# Substitutions in a minibinder against Malassezia nudC

The starting design is a 63-residue minibinder with two helices, and it has no well-defined position on its target, the nuclear movement protein nudC from Malassezia. All structures and effects on binding described here are computational predictions, not measurements.

Target sequence: MTLDADEYSKLSLDEQNEYDTKQRKQEHAEQAALPYRWSQKLDHVEVNVPVPSGTRARQVQVTFKSKALSVKVNETVFVEGALPKPVKVDECTWTIDGDILSVHLEKANQNEWWPHVVTHHPKIDTSKIAPEDSKLSDLDGETRAMVEKMMMENRQKVCSS

Starting design: MSEKEMIAEKIERVFRQFMRLLNELQRKLKSGELKNEEEIQRYKRDLKKLFQQQQRLMKELNQ

A model of the two together, with the target as the first chain:
Amino acid sequence: MTLDADEYSKLSLDEQNEYDTKQRKQEHAEQAALPYRWSQKLDHVEVNVPVPSGTRARQVQVTFKSKALSVKVNETVFVEGALPKPVKVDECTWTIDGDILSVHLEKANQNEWWPHVVTHHPKIDTSKIAPEDSKLSDLDGETRAMVEKMMMENRQKVCSS
Amino acid sequence: MSEKEMIAEKIERVFRQFMRLLNELQRKLKSGELKNEEEIQRYKRDLKKLFQQQQRLMKELNQ
């Protein structure tokens, strides 16, 4: 399913575009199949775990370790594994509202993106994560212009030729 | 692997380095951790070096 670089180079431009689209769809499907949804900012990871309706806080067991996470409801494991990077355990927390268990992981190293929440789950491509518009407004004009051009060119390197 | 694909992979690596350094700068600015102008200018110089590197690679890719 995944082509090596030599096999990829033998594809026509149209075949390369179709392959790249398929890889992006595969990533999306792998993330959609997870038992949770997650997002991240530079300083933290937010994990949203659907749980049975009526789940109460006393039924939830969340364990934070510097490089490990365990999320259980009534002894059933929903998420458990090694984290790709360390977290600040004392600043990690969780809440439950309705049928969503929300987990906040405070990153120890707040200058990198995580490719996944736990190391045995599928990765996302972090090389294309763009700053939020509000973060771009915090930069001076020269730096902002460089960022915008870097992002545009990185997208274009796959489509040209 | 074609020469254009090799160049595209180099661009990807440069892009990742640029974004990592940019995110570090933004984090330190937000936290107040950067206390002097020389440190800020060092980040900006390194970002500019990576930007110029990607510009050279893009030129090679488009030839």
């Amino acid at each position: 399913m995944t082509l090596d670089a030599d096999e990829y180079s033998k594809l026509s431009l149209d075949e390369q575009n179709e392959y790249d689209t398929k890889q992006r769809k595969q990533e999306h499907a792998e993330q959609a199949a997870l038992p949770y949804r997650w997002s991240q900012k530079l300083d933290h990871v937010e994990v949203n775990v659907p749980v049975p309706s009526g789940t109460r806080a006393r039924q939830v067991q969340v364990t934070f370790k510097s490089k490990a996470l365990s999320v259980k409801v009534n002894e059933t494991v929903f998420v458990e594994g090694a984290l790709p990077k360390p977290v600040k355990v004392d600043e990690c927390t969780w809440t439950i509202d309705g049928d969503i268990l929300s987990v906040h992981l405070e990153k120890a190293n707040q200058n990198e993106w995580w490719p996944h929440v736990v190391t045995h789950h599928p990765k996302i491509d972090t090389s294309k994560i763009a700053p939020e518009d509000s973060k771009l407004s915090d930069l001076d004009g020269e730096t902002r212009a460089m960022v915008e051009k870097m992002m545009m060119e990185n997208r274009q390197k796959v489509c040209s030729s | 692997m074609s020469e254009k694909e090799m160049i595209a992979e180099k661009i990807e690596r440069v892009f990742r380095q640029f974004m990592r350094l940019l995110n570090e700068l933004q984090r330190k600015l937000k936290s107040g951790e950067l206390k002097n102008e020389e440190e800020i200018q060092r980040y900006k110089r390194d970002l500019k070096k990576l930007f110029q590197q990607q510009q050279r690679l893009m030129k090679e890719l488009n030839q």

Each variant is built on the best design so far and compared with it. All substitutions are in the binder.

## M19K, R20E and L47K

Together, M19K and R20E in helix 1 and L47K in helix 2 are predicted to weaken binding. They replace two hydrophobic residues with lysines and reverse a charge. Neither design docks reliably, so contacts cannot explain the decline, and the starting design is kept.

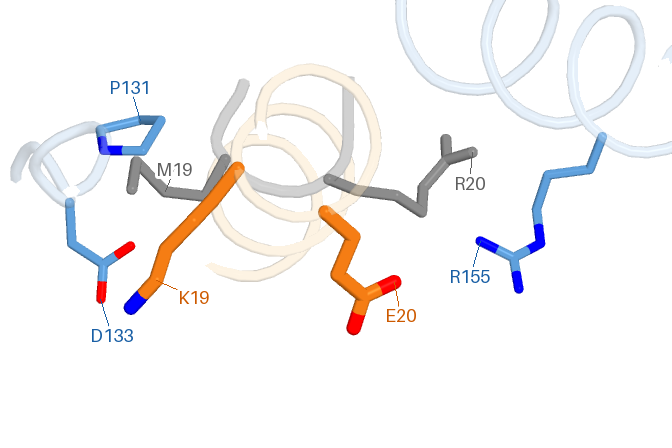
M19K and R20E are shown with target P131, D133 and R155, with old side chains in gray, new ones in orange and target residues in blue. Throughout, dashed lines are the polar contacts of just the one model drawn; a bond that most other predictions lack is treated as absent in the text.

## E12K

In the modelled complex, the E12K variant binds about as favorably as the starting design. Reversing this charge in helix 1 leaves the binder's placement uncertain, and the substitution is not kept.

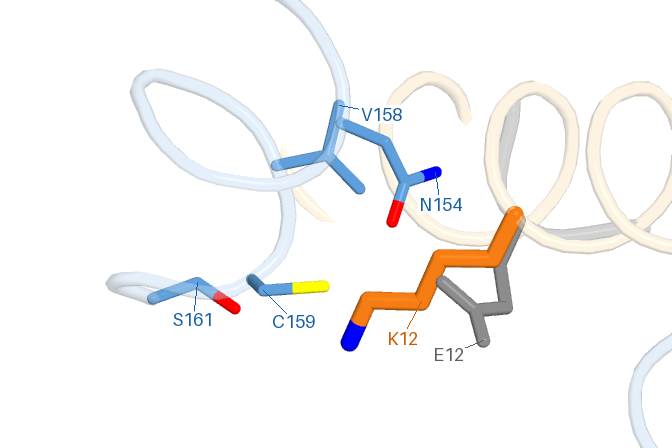
E12K is shown with target N154, V158, C159 and S161.

## K4L, F15Y and L61Q

K4L, F15Y and L61Q make little difference to predicted binding. Helix 1 gains a leucine and an aromatic hydroxyl, while helix 2 trades a leucine for a polar amide. There is still no dependable interface to interpret, and none of the three is retained.

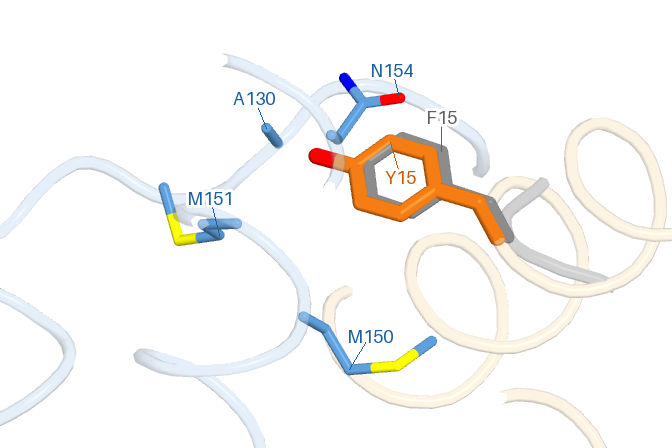
F15Y is shown with target A130, M150, M151 and N154.

## A8L

Carrying A8L, the computed complex appears about as stable as that of the starting design. The larger hydrophobic side chain in helix 1 does not settle the binder into a position, so A8 stays.

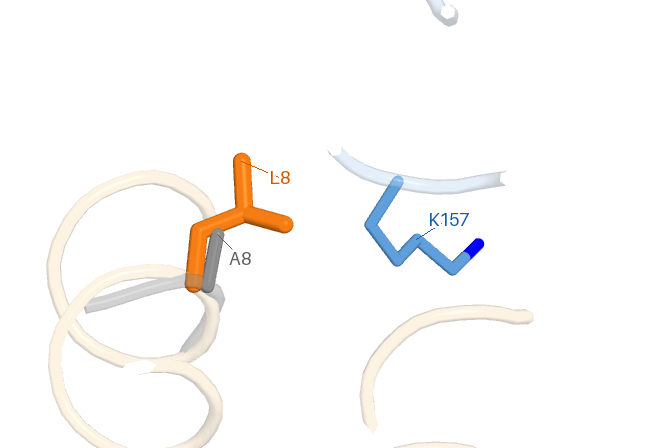
A8L is shown with target K157.

## F15Y, Q26L and K30R

The calculations indicate that F15Y, Q26L and K30R together strongly favor complex formation. The binder now has a defined pose, with all three positions along helix 1. Y15 packs against target M150 and N154, and L26 against target P131 and L139. R30 lies near target K135, a potentially unfavorable pairing of positive charges.

Leucine plausibly suits the nonpolar proline and leucine surface better than glutamine does. F15Y brought no gain alongside K4L and L61Q, but no variant isolates any of the three substitutions, so the credit belongs to the set. All are carried forward in the new best design so far.

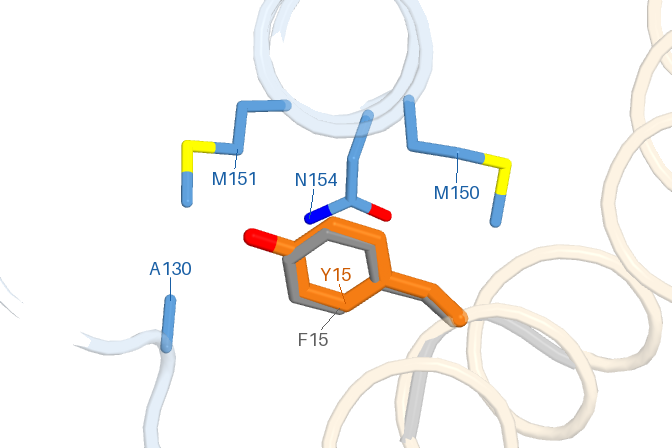
F15Y is shown with target A130, M150, M151 and N154.

## R13K

R13K is predicted to weaken binding. In helix 1, R13 packs against target N17, whereas lysine only grazes target Y8, Q16, N17 and D20. The substitution appears to give up arginine's packing while keeping a long, positively charged side chain. R13 is retained.

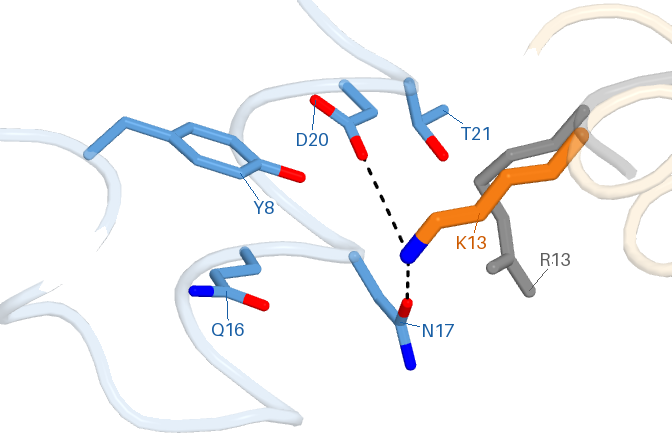
R13K is shown with target Y8, Q16, N17, D20 and T21.

## E12R, L29E and L47E

In the model, the variant with E12R, L29E and L47E binds far less favorably than the best design so far, and the defined pose is lost. Beforehand, E12 forms a salt bridge with target K157, L29 lightly contacts target D138 and L139, and L47 lightly contacts target T143 and M146.

Arginine at position 12 would face a like charge. The new glutamates would put negative charge beside target D138 and near hydrophobic surface. Any of these could contribute, and the set is discarded.

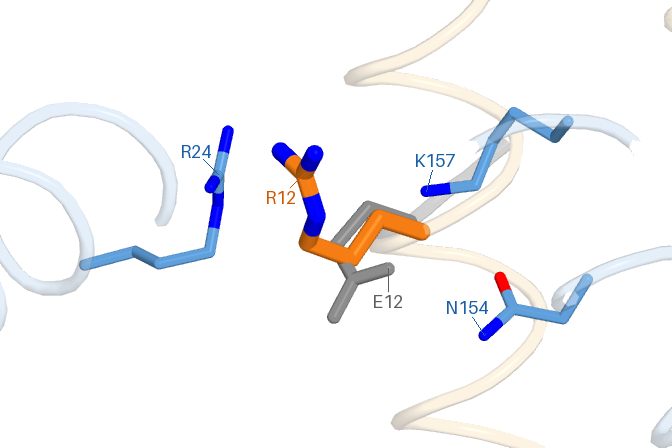
E12R is shown with target R24, N154 and K157.

## M19Y

M19Y makes predicted binding essentially no different. In helix 1, M19 packs against target K128, A130 and M151. Tyrosine keeps these contacts, reaches target I129 and P131, and donates or accepts a hydrogen bond at target N154.

Elsewhere, binder L25 takes over from L22 against target L139, and Y15 gains a hydrogen bond to the target N154 backbone. Binder Q54 and M58 lose contacts with target M150 and E153, respectively. The gains and losses may cancel, and M19 stays.

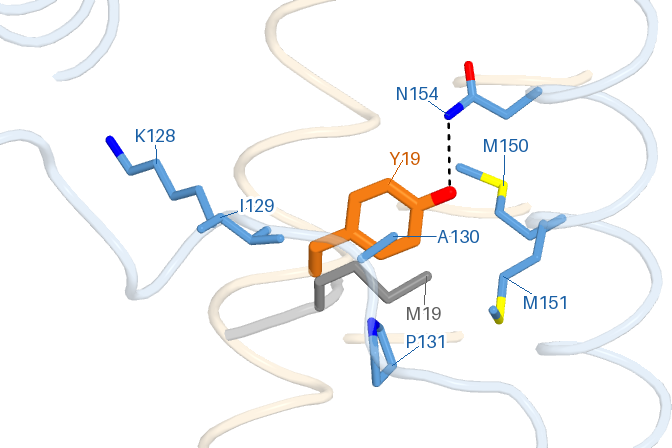
M19Y is shown with target K128, I129, A130, P131, M150, M151 and N154.

## A8G, E9L and L50I

Carrying A8G, E9L and L50I, the computed complex appears less stable than the best design so far. All three positions are peripheral. G8, like A8, just reaches target K157. E9 skims target R24, and L9 only skims target N17, T21 and R24. I50 loses the faint contact of L50 with target M150.

Binder E12 and R16 gain salt bridges to target R24 and D20, respectively, but N23 loses its hydrogen bond to the target S127 backbone and L61 leaves target K157. Glycine may destabilize helix 1, and leucine removes an acid from a basic neighborhood. These effects cannot be separated, and the set is dropped.

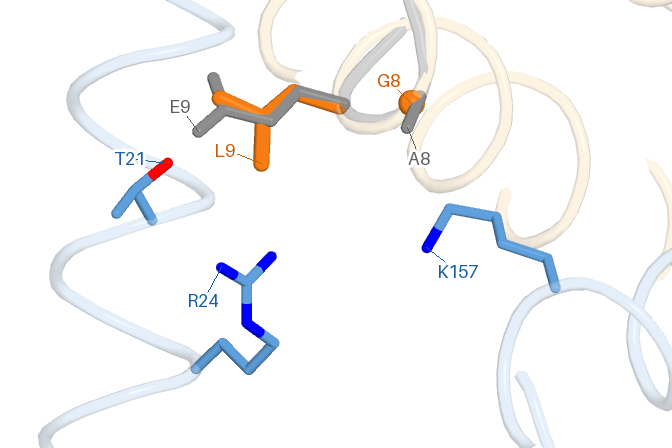
E9L and A8G are shown with target T21, R24 and K157.

## M19W

The calculations indicate that M19W is roughly neutral toward complex formation. Tryptophan retains methionine's contacts and extends to target I129, P131 and M150. Binder Y15 and R20 gain hydrogen bonds to the target backbone, while Q54 loses one and R16 stops packing on target R24. As with tyrosine, the site accepts a large ring without a net benefit, so M19 is kept.

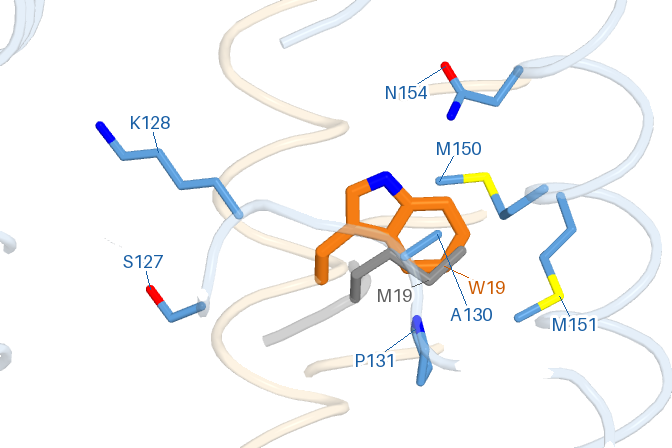
M19W is shown with target S127, K128, A130, P131, M150, M151 and N154.

## Q55Y

Q55Y leaves predicted binding largely unchanged. In helix 2, Q55 packs against target K149 and hydrogen bonds to target E153, whereas tyrosine makes no lasting contact. Binder Q54 and L61 also lose contacts with target M150 and K157, respectively. This suggests that these helix 2 interactions contribute little. The substitution is not kept.

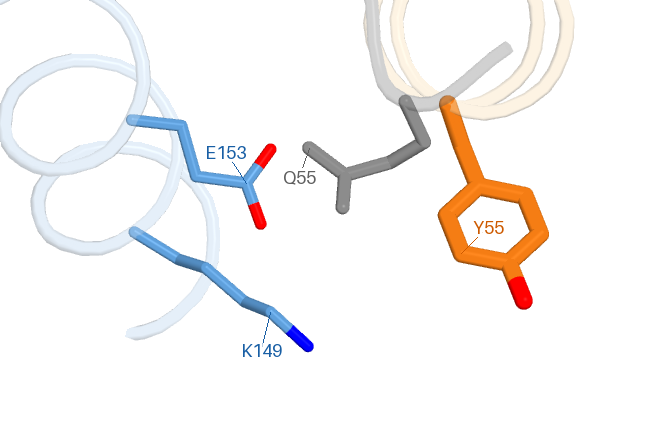
Q55Y is shown with target K149 and E153.

## R13V

In the modelled complex, the R13V variant binds far more favorably than the best design so far. Where arginine packs against target N17, valine packs against D20 and T21 on the same target helix.

A compact nonpolar side chain may fit this surface more closely than arginine or lysine, and it removes a positive charge from the vicinity of target R24. This reading also fits the lack of any gain from R13K. R13V is carried forward.

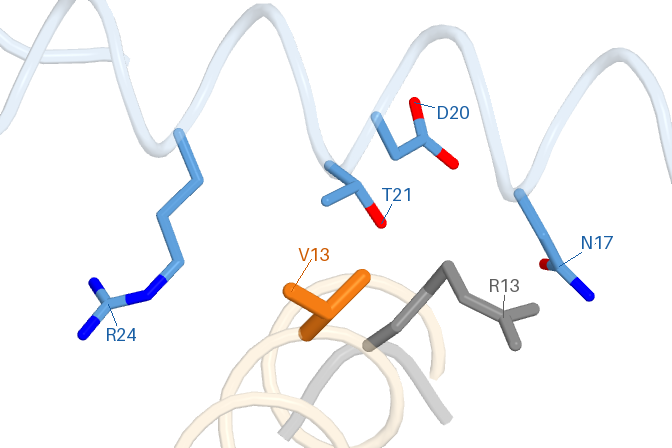
R13V is shown with target N17, D20, T21 and R24.

## I11M

I11M makes no appreciable difference to predicted binding. In helix 1, I11 packs against target K157, which methionine only brushes. Binder Y15, Q54 and L61 also lose contacts with target M151, M150 and K157, respectively. The contacts do not explain why these losses cost so little, and I11 stays.

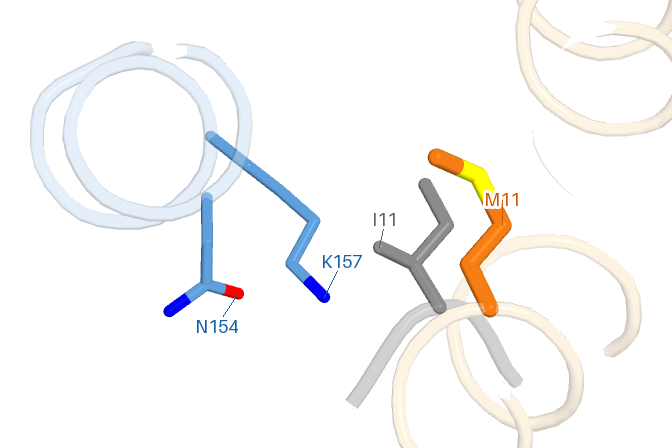
I11M is shown with target N154 and K157.

## M58I

Carrying M58I, the computed complex appears about as stable as the best design so far. Both side chains pack against target E153 from helix 2, so either hydrophobic shape seems adequate. Binder L26 gains packing on target K135, while Y15 loses it on target M151. M58 is retained.

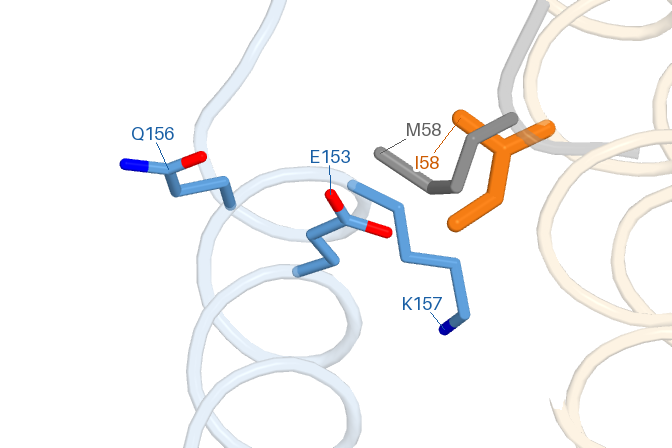
M58I is shown with target E153, Q156 and K157.

## R16E

The calculations indicate that R16E favors complex formation. In helix 1, R16 forms a salt bridge with target E27 and packs on target K128, but its charge lies close to the positive charges of both R24 and K128. Glutamate packs against these basic residues and forms salt bridges with them, probably turning repulsion into attraction.

Nearby, binder E9 shifts its salt bridge from target R24 to K25, and E12 pairs with R24. Binder V13 and R20 lose packing on target D20 and K128, respectively. R16E is carried forward.

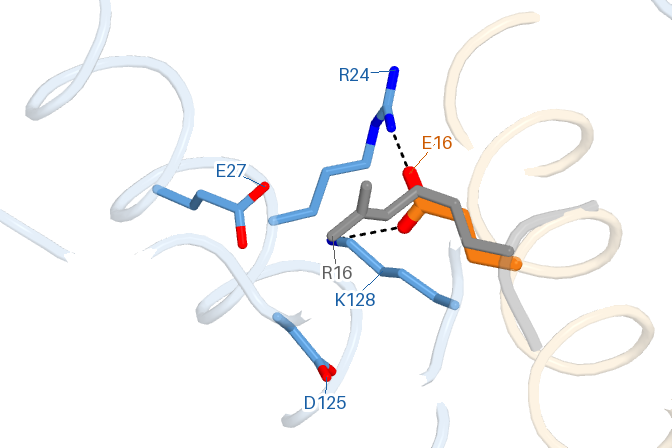
R16E is shown with target R24, E27, D125 and K128.

## Q55K

Q55K leaves predicted binding about the same. Lysine loses glutamine's hydrogen bond to target E153 and sits near the like charge of target K149. Among other shifts, binder E12 loses its salt bridge to target R24. As with Q55Y, position 55 appears tolerant, and Q55 stays.

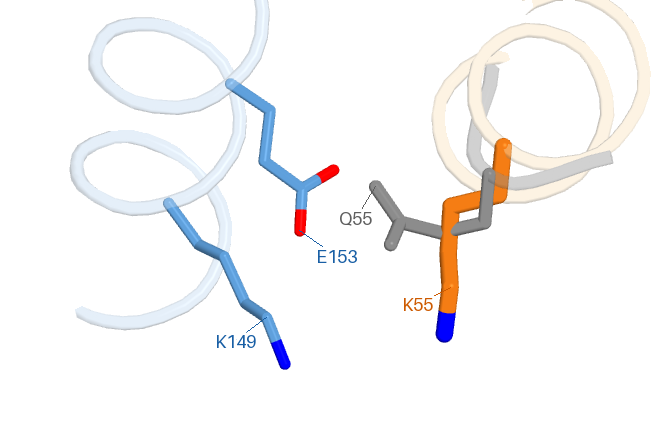
Q55K is shown with target K149 and E153.

## The resulting design

The best design overall carries R13V, F15Y, R16E, Q26L and K30R. It has a well-defined interface and is predicted to bind far more favorably than the starting design.

Final design: MSEKEMIAEKIEVVYEQFMRLLNELLRKLRSGELKNEEEIQRYKRDLKKLFQQQQRLMKELNQ

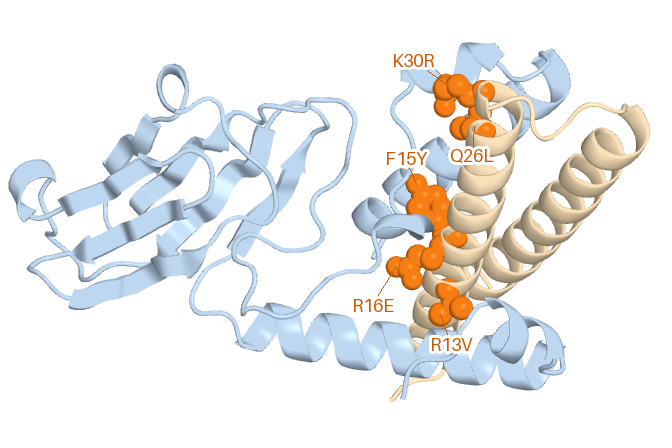
The whole final complex is shown with the target in pale blue, the binder in pale orange and the side chains that differ from the start as orange spheres.

## What the predictions favor against this target

The predictions favor a hydrophobic face, supplied mostly by helix 1. Binder Y15, F18 and M19, with F51 from helix 2, cover the target helix bearing M146, V147, M150 and M151. Binder L22 and L26 pack on target P131 and L139. Methionine is sufficient at position 19, where larger rings bring no gain.

The clearest single-position preferences are a small nonpolar residue at position 13, against target T21, and an acid at position 16, between target R24 and K128. Binder E9 and E12 extend this acidic patch toward target K25 and K157.

Basic residues suit the target's aspartates: in the final model, binder R20 pairs with target D20 and D125, R30 with D138, and K44 with D140. Binder N23 adds hydrogen bonds to the target backbone at S127 and I129. These roles rest on the modelled contacts rather than on isolated substitutions. Positions 11, 55 and 58 tolerate the replacements tried.

The predictions argue against long positive side chains at positions 13 and 16. Less certainly, since these changes come only in combinations, they also discourage removing the acids at 9 and 12, placing glycine in helix 1, and putting charges in place of the hydrophobic residues at 19, 29 and 47.